The target is a Clostridia protein that is probably involved in Fe2+ transport.

Target sequence: MLKKGGIVLPLSMLPPGKKAVVVDIIGGESIRRRLIDMGIVRGVEILVVKNDVGPLIVGVGEMRFALGFGMAQKILVEEL

Starting nanobody (VHH), numbered sequentially along the chain: QVQLVESGGGLVQAGGSLRLSCAASGYTSSIYQMGWFRQAPGKEREGVAAMSMASGRTLYADSVKGRFTISRDKGKNTVYLQMDSLKPEDTATYYCAALQRLRSGSFEIQWGQGTQVTVSS

Predicted structure:
Amino acid sequence: MLKKGGIVLPLSMLPPGKKAVVVDIIGGESIRRRLIDMGIVRGVEILVVKNDVGPLIVGVGEMRFALGFGMAQKILVEEL
Amino acid sequence: QVQLVESGGGLVQAGGSLRLSCAASGYTSSIYQMGWFRQAPGKEREGVAAMSMASGRTLYADSVKGRFTISRDKGKNTVYLQMDSLKPEDTATYYCAALQRLRSGSFEIQWGQGTQVTVSS
């Protein structure tokens, strides 16, 4: 849930080790469905595991996923 | 639709200062947050600073904390980035961004055209 006045940023811009909550996904139904299959929906907590070279590695619960930079830019989050 | 106009970029020697500004026009009542991003050649665009327009809360990248300050005009959708103690690694195209929250609750990001900042040693 978005805090009033909180800072929102694309997931691609969080450093490794940071946790965040999904506040929105900016994109069409195709990208939303792909993210839903990974458990990435509004209100879900994401851990950024790796964000230095190549795709982002993120954690959703115990699951780990590789996200391309373009896809990660469409996931808006609020840092915890 | 919101339009963003950046200004204040230029060439400066290391240790110097620049002040960027970004004025938003159009449907500005929907703007939730404004901020600055930068992109050096061959690198991904990275966040530099952001400010909530509702609360005035700010966030800075670790690489610029203590050197850069985001601020705004009271009651306006114009934000500034004061960049002090500039380093050659700060060389980049700097983009203003506005995060709009639509009536549906969805967000859109609007980008400026960018302004070049070059820091010479």
């Amino acid at each position: 849930m978005l805090k009033k006045g909180g800072i929102v940023l694309p997931l691609s811009m969080l450093p490794p080790g940071k946790k965040a909550v999904v506040v929105d996904i900016i994109g069409g139904e195709s990208i939303r469905r792909r993210l839903i299959d990974m458990g990435i929906v509004r209100g879900v907590e994401i851990l950024v595991v790796k964000n230095d070279v190549g795709p982002l590695i993120v954690g959703v619960g115990e699951m780990r996923f590789a996200l391309g930079f373009g896809m990660a830019q469409k996931i808006l989050v609020e840092e915890l | 639709q919101v339009q963003l106009v950046e200004s204040g970029g230029g060439l400066v020697q290391a240790g110097g200062s620049l002040r960027l500004s970004c004025a938003a026009s159009g449907y500005t009542s929907s703007i939730y947050q404004m901020g600055w991003f930068r992109q050096a050649p061959g690198k991904e665009r990275e966040g530099v600073a952001a400010m909530s327009m509702a609360s005035g809360r700010t966030l800075y990248a670790d690489s610029v904390k203590g050197r850069f300050t985001i601020s705004r005009d009271k009651g306006k959708n114009t934000v500034y980035l004061q960049m002090d103690s500039l380093k050659p690694e700060d060389t980049a195209t700097y983009y203003c961004a506005a995060l709009q929250r639509l009536r549906s609750g969805s967000f859109e990001i609007q980008w400026g055209q960018g302004t070049q900042v070059t820091v010479s040693s």

All structures and binding outcomes described here are computed predictions, not measurements.

The first round tests Y32R in the binder's CDR1, where the tyrosine rests against target L2 and G6 and hydrogen bonds to the backbone of K3 and G6. Predicted affinity decreases, and the starting sequence remains the working design. The variant cannot be placed reliably on the target, but a flexible, charged arginine is plausibly a poor substitute for a ring lying against leucine and glycine.

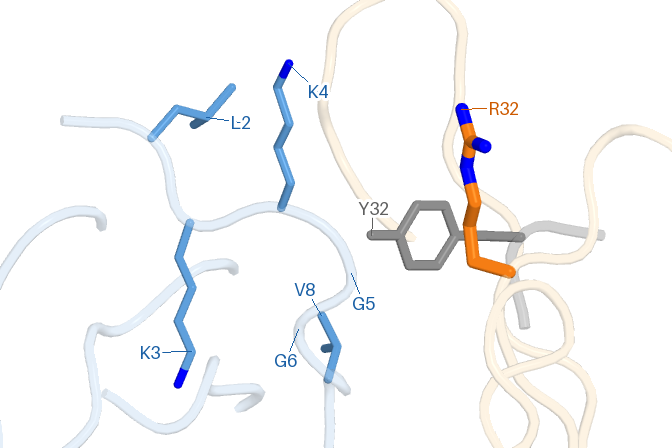
Y32R is shown with the old side chain in gray, the new one in orange, and target L2, K3, G6 and their neighbors in blue. These views use one predicted model apiece and draw its polar contacts as dashes; the discussion ignores those that don't recur across predictions.

Round 2 makes F107Y in CDR3. The phenylalanine sits among target L2, V23 and L76, and its backbone hydrogen bonds to target D24. The mutation lowers predicted affinity and is dropped. No dependable binding mode emerges, possibly because the added hydroxyl is costly to bury among nonpolar side chains.

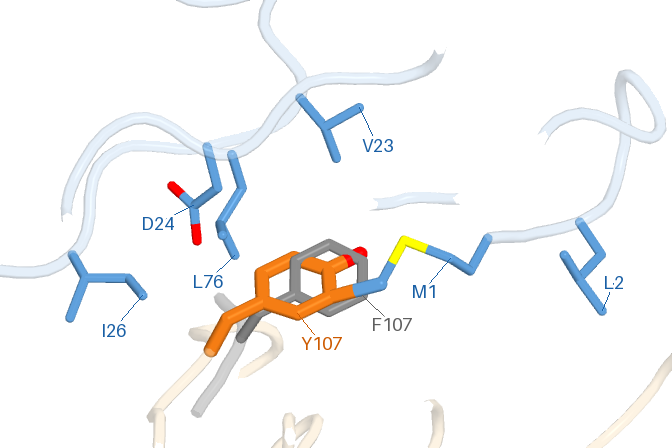
F107Y is shown among target L2, V23, D24 and L76.

Round 3 combines Y32A+F107Y, altering the two binder rings that contact target L2. Predicted affinity decreases relative to the working design, which is retained. The modelled complex is too uncertain to interpret. F107Y is already unfavorable alone, so the cost of trimming binder position 32 to alanine cannot be separated out.

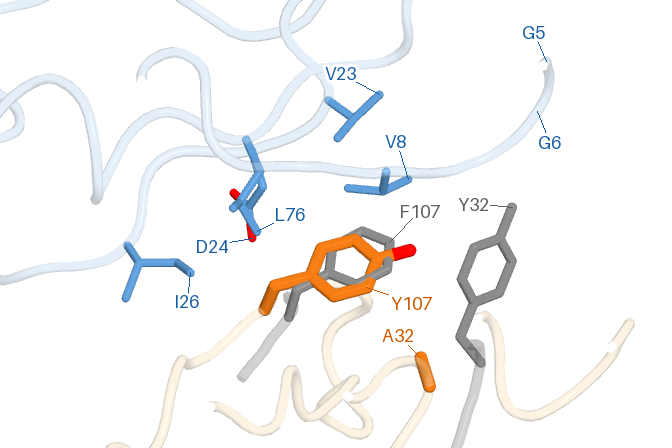
Y32A+F107Y appears with target G6, V8, V23, D24 and L76.

In round 4, R57D+L59E places two acids in CDR2. Binder R57 only grazes target G5, G6 and I7, while L59 lies against that same isoleucine. The pair decreases predicted affinity and is discarded. The variant has no reliable placement, although a carboxylate would be expected to suit the hydrocarbon side chain of target I7 poorly.

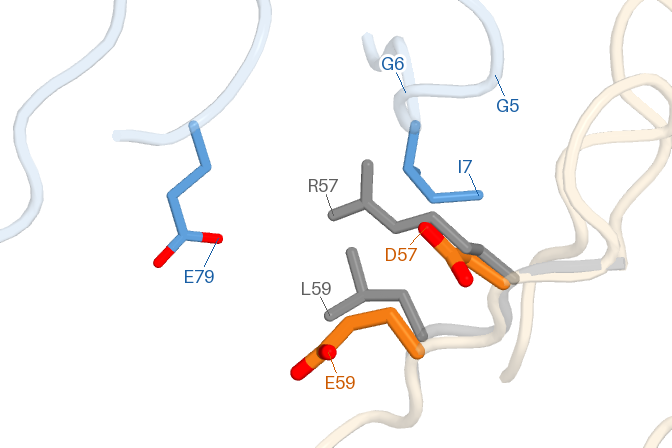
R57D+L59E is overlaid on the earlier design's pose, near target G5, G6, I7 and E79.

Round 5 introduces I109Y in CDR3, where the isoleucine contacts I26 on a target strand. Predicted affinity increases greatly, and the variant becomes the working design. The tyrosine makes only light contact with target V8, L9, P10, I26 and L76. A broad ring may cover this nonpolar patch better than isoleucine does, but such slight contacts do not fully explain the size of the gain.

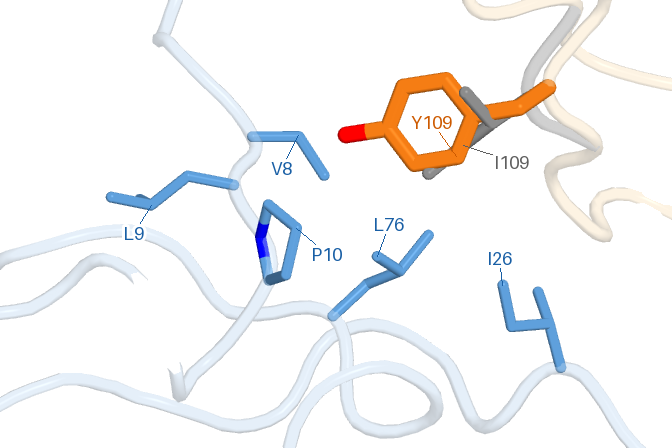
I109Y is drawn with target V8, L9, P10, I26 and L76.

Round 6 tests S106K, at a CDR3 serine that brushes target D24 and R42. Predicted affinity is essentially unchanged, so the serine stays. The lysine lies near the positive charges of target R32 and R42 and forms no salt bridge with D24. Elsewhere, binder R57, L59 and Y109 gain contacts with target I7, L9 and L76, respectively, and charge repulsion may offset whatever these add.

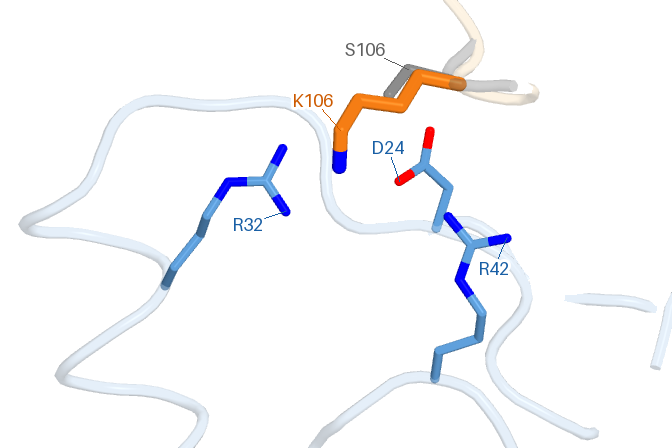
S106K is shown beside target D24, R32 and R42.

Round 7 makes R57Y, replacing the CDR2 arginine at the edge of the target's G5 to I7 loop segment. The result is a decrease in predicted affinity, and the arginine is kept. The tyrosine settles against target I7, and binder L59 gains contact with target L9. These added contacts do not account for the loss.

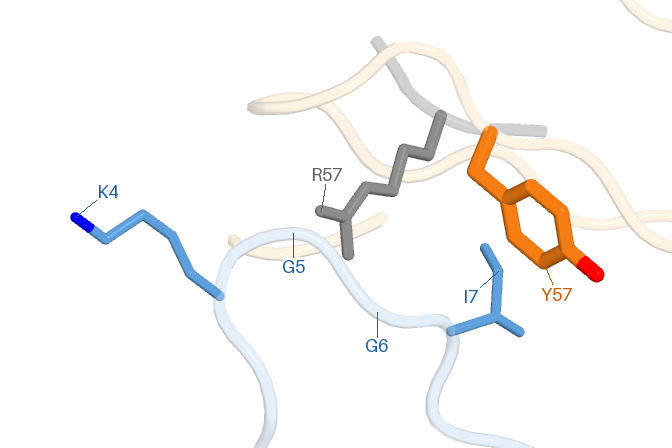
R57Y appears alongside target K4, G5, G6 and I7.

In round 8, S106R changes the CDR3 serine that lightly touches target D24 and R42. Predicted affinity increases, and the mutation joins I109Y in the working design. The arginine lies against target D24 and forms a salt bridge with it, though close to the positive charge of target R32. Binder L59 gains contact with target L9, and binder R101 meets target L2 while approaching the similarly charged R42. Since lysine brings the same charge without benefit, the likely advantage is that arginine's longer reach and flat guanidinium group let it pair with the aspartate.

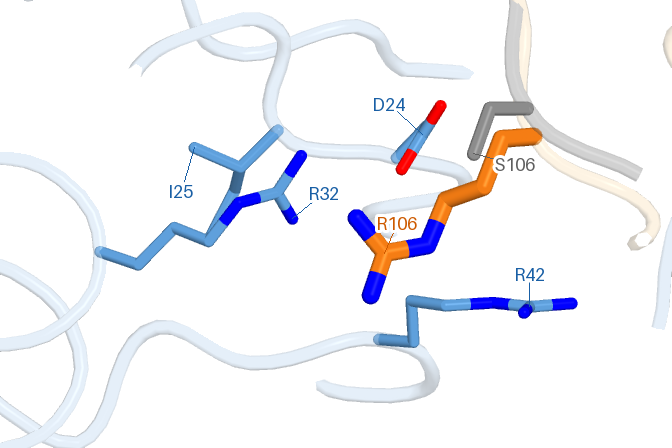
S106R is shown with target D24, I25, R32 and R42.

Round 9 tests Y32V+F107M. In the working design, binder Y32 contacts target L2, G6 and V8 and hydrogen bonds to that loop's backbone, while F107 contacts target L2, V8, V23, D24 and L76. Predicted affinity decreases sharply, and neither mutation is kept. The valine makes no lasting contact. The methionine retains target V23, L76 and the backbone bond to D24, but loses L2 and V8. Among other shifts, binder R45 loses its backbone bond to target Q73, and binder R101 leaves target L2. Uncovering L2 and V8 probably matters, although the loss cannot be assigned to either mutation alone.

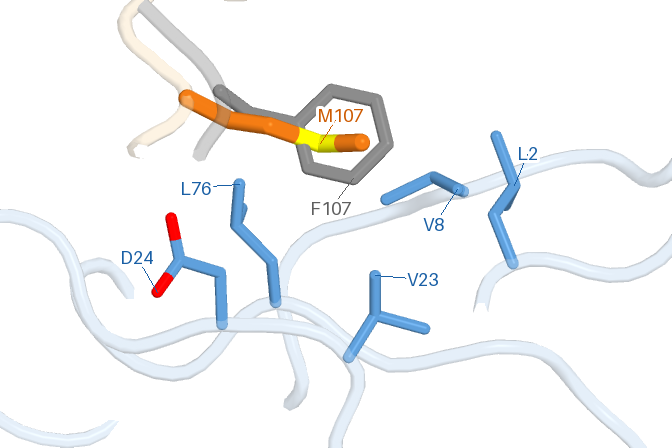
The F107M mutation is drawn among target L2, V8, V23, D24 and L76.

Round 10 pairs R57N+Y109L. Binder R57 skims target G5, G6 and I7, and Y109 by now rests against target I26. With both replaced, predicted affinity decreases, and the working design stands. The asparagine remains peripheral and the leucine still meets I26, but the bond from binder R45 to target Q73 and the contact of binder F107 with target V8 disappear. The result fits a preference for tyrosine over aliphatic residues at position 109, though R57N may also contribute.

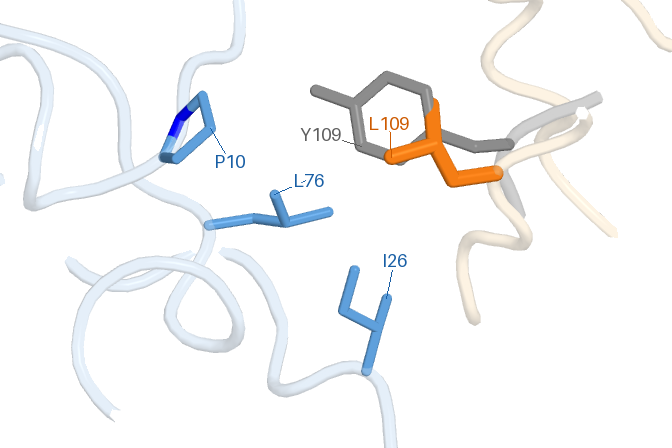
The Y109L mutation is shown with target P10, I26 and L76.

Round 11 makes A54S in CDR2, where the alanine has only marginal contact with target G5. Predicted affinity holds about level, and the mutation is not adopted. The serine is just as marginal, which suggests that its hydroxyl finds no useful partner. Binder Y32 loses its hydrogen bond to the backbone of target K3 at no evident cost.

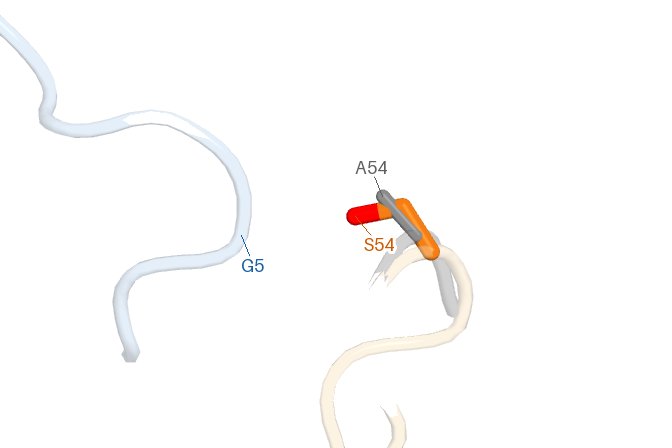
A54S is shown next to target G5.

Round 12 introduces L59V+Q100K. In CDR2, L59 contacts target I7 and L9, whereas Q100 in CDR3 has no persistent contact with the target. An increase in predicted affinity follows, and both mutations enter the working design. The valine keeps both nonpolar partners, the lysine likewise has no steady partner, and binder R101 no longer sits near target R42. A better fit of the compact valine or relief of that repulsion could be responsible, but neither mutation is tested alone.

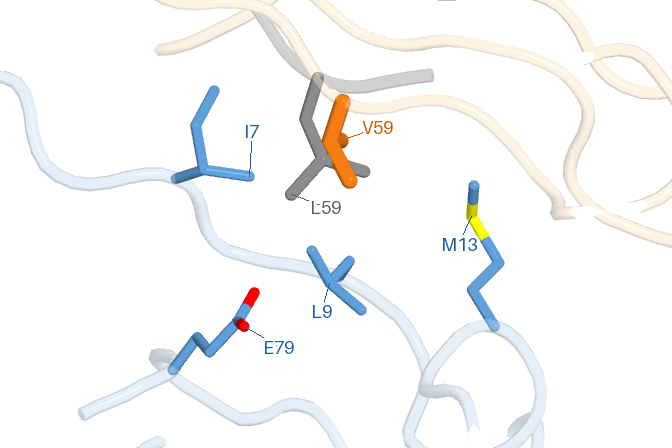
The L59V mutation appears with target I7, L9, M13 and E79.

Round 13 applies A54S to this updated working design, whose alanine still only grazes target G5. There is no appreciable change in predicted affinity, and the alanine stays. The serine makes the same faint contact, consistent with a position at the rim of the interface that accepts either small residue.

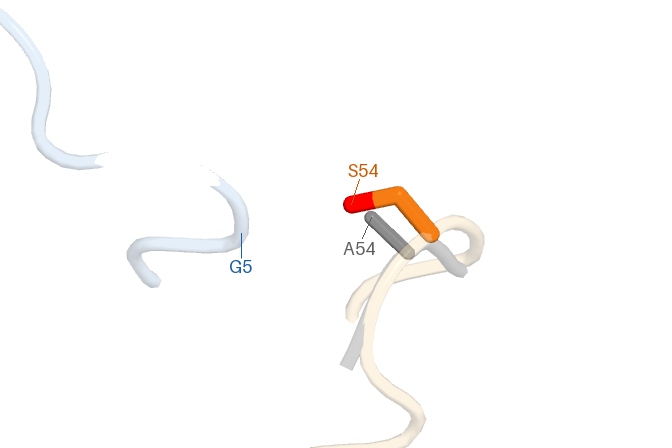
A54S is drawn with the neighboring target residue G5.

Round 14 tests Y32F, removing the hydroxyl from the CDR1 tyrosine that contacts target L2, G6 and V8 and hydrogen bonds to the G6 backbone. Predicted affinity stays about the same, and the working design keeps its tyrosine. The phenylalanine holds on to L2 and V8 but not G6, and binder S52 loses its bond to the backbone of target G5. Set beside the arginine, alanine and valine variants, this suggests that the ring matters more than the hydroxyl.

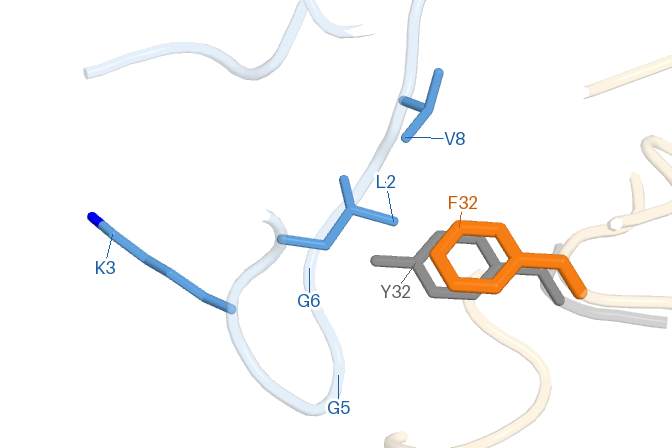
Y32F is shown against target L2, K3, G5, G6 and V8.

In round 15, S52E+F107K alters CDR2 and CDR3. Binder S52 touches target G5 and hydrogen bonds to its backbone, while F107 occupies the patch formed by target L2, V8, V23, D24 and L76. Predicted affinity decreases greatly, and the pair is set aside. No trustworthy complex is obtained. Lysine would bring a charge into a largely hydrophobic site, and glutamate may be too large for the serine's close approach to the loop, so either could contribute.

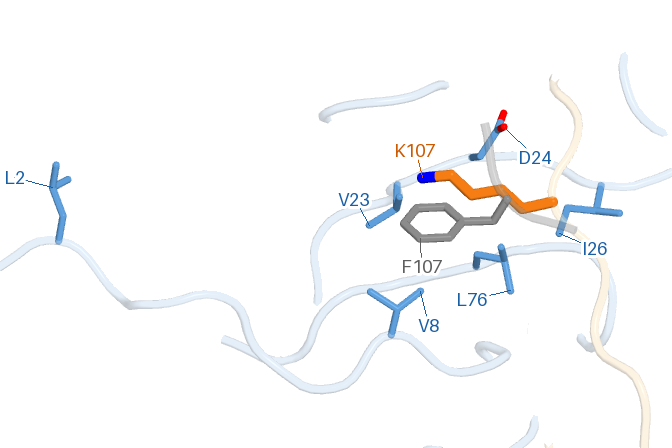
The F107K mutation is drawn with target L2, V8, V23, D24, I26 and L76.

Round 16 makes Q33N, shortening a CDR1 glutamine that lies against target I7 and hydrogen bonds to the backbone of V8. Predicted affinity is little changed, and the glutamine is retained. The asparagine preserves the V8 bond but gives up I7, and binder Y32 loses its bond to target G6. The shared amide may be enough to maintain this position's role.

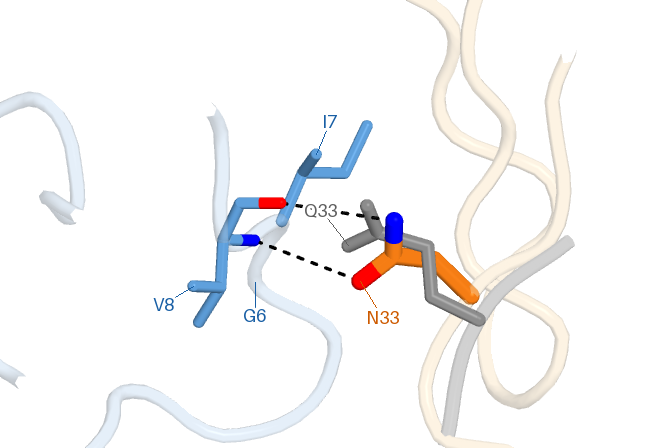
Q33N appears beside target G6, I7 and V8.

The best design overall is the working design from round 12, which carries L59V+Q100K+S106R+I109Y. Its predicted affinity is far higher than that of the starting nanobody, and its interface is modelled with confidence.

Final sequence: QVQLVESGGGLVQAGGSLRLSCAASGYTSSIYQMGWFRQAPGKEREGVAAMSMASGRTVYADSVKGRFTISRDKGKNTVYLQMDSLKPEDTATYYCAALKRLRSGRFEYQWGQGTQVTVSS

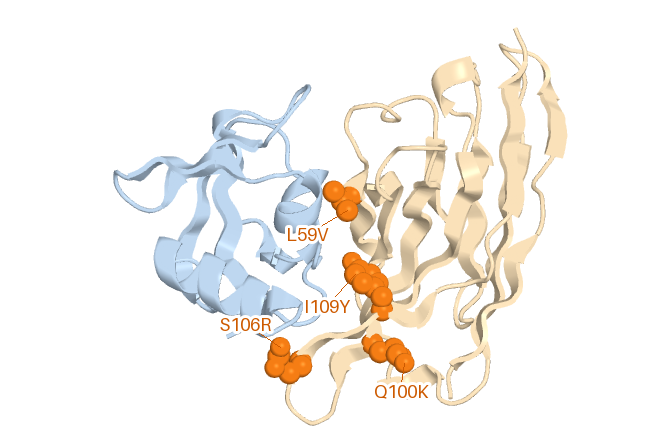
The whole final complex is shown with the target in pale blue, the binder in pale orange, and the side chains that differ from the start as orange spheres.

Against this target, the predictions favor aromatic side chains over the nonpolar surface formed by its L2, V8, V23, I26 and L76. In the binder, that means phenylalanine at 107, tyrosine at 109, and either at 32. They also favor arginine at 106, which pairs with target D24 and, in the final model, hydrogen bonds to the backbone of target I25. An aliphatic residue at binder position 59 suits target I7 and L9, with valine favored when accompanied by K100.

Around this core, the modelled binder engages the target's loop backbone through an amide at 33, bonded to V8, and serines at 52 and 55, bonded to G5. Its framework adds contacts that no mutation tests: F37 with target P10, E44 and E46 with target F69, and R45 with target Q73. The predictions disfavor variants that remove the ring at binder position 32 or 107, add a hydroxyl or charge at 107, place acids at the tested CDR2 positions, or replace R57, although several of these lessons rest on paired mutations.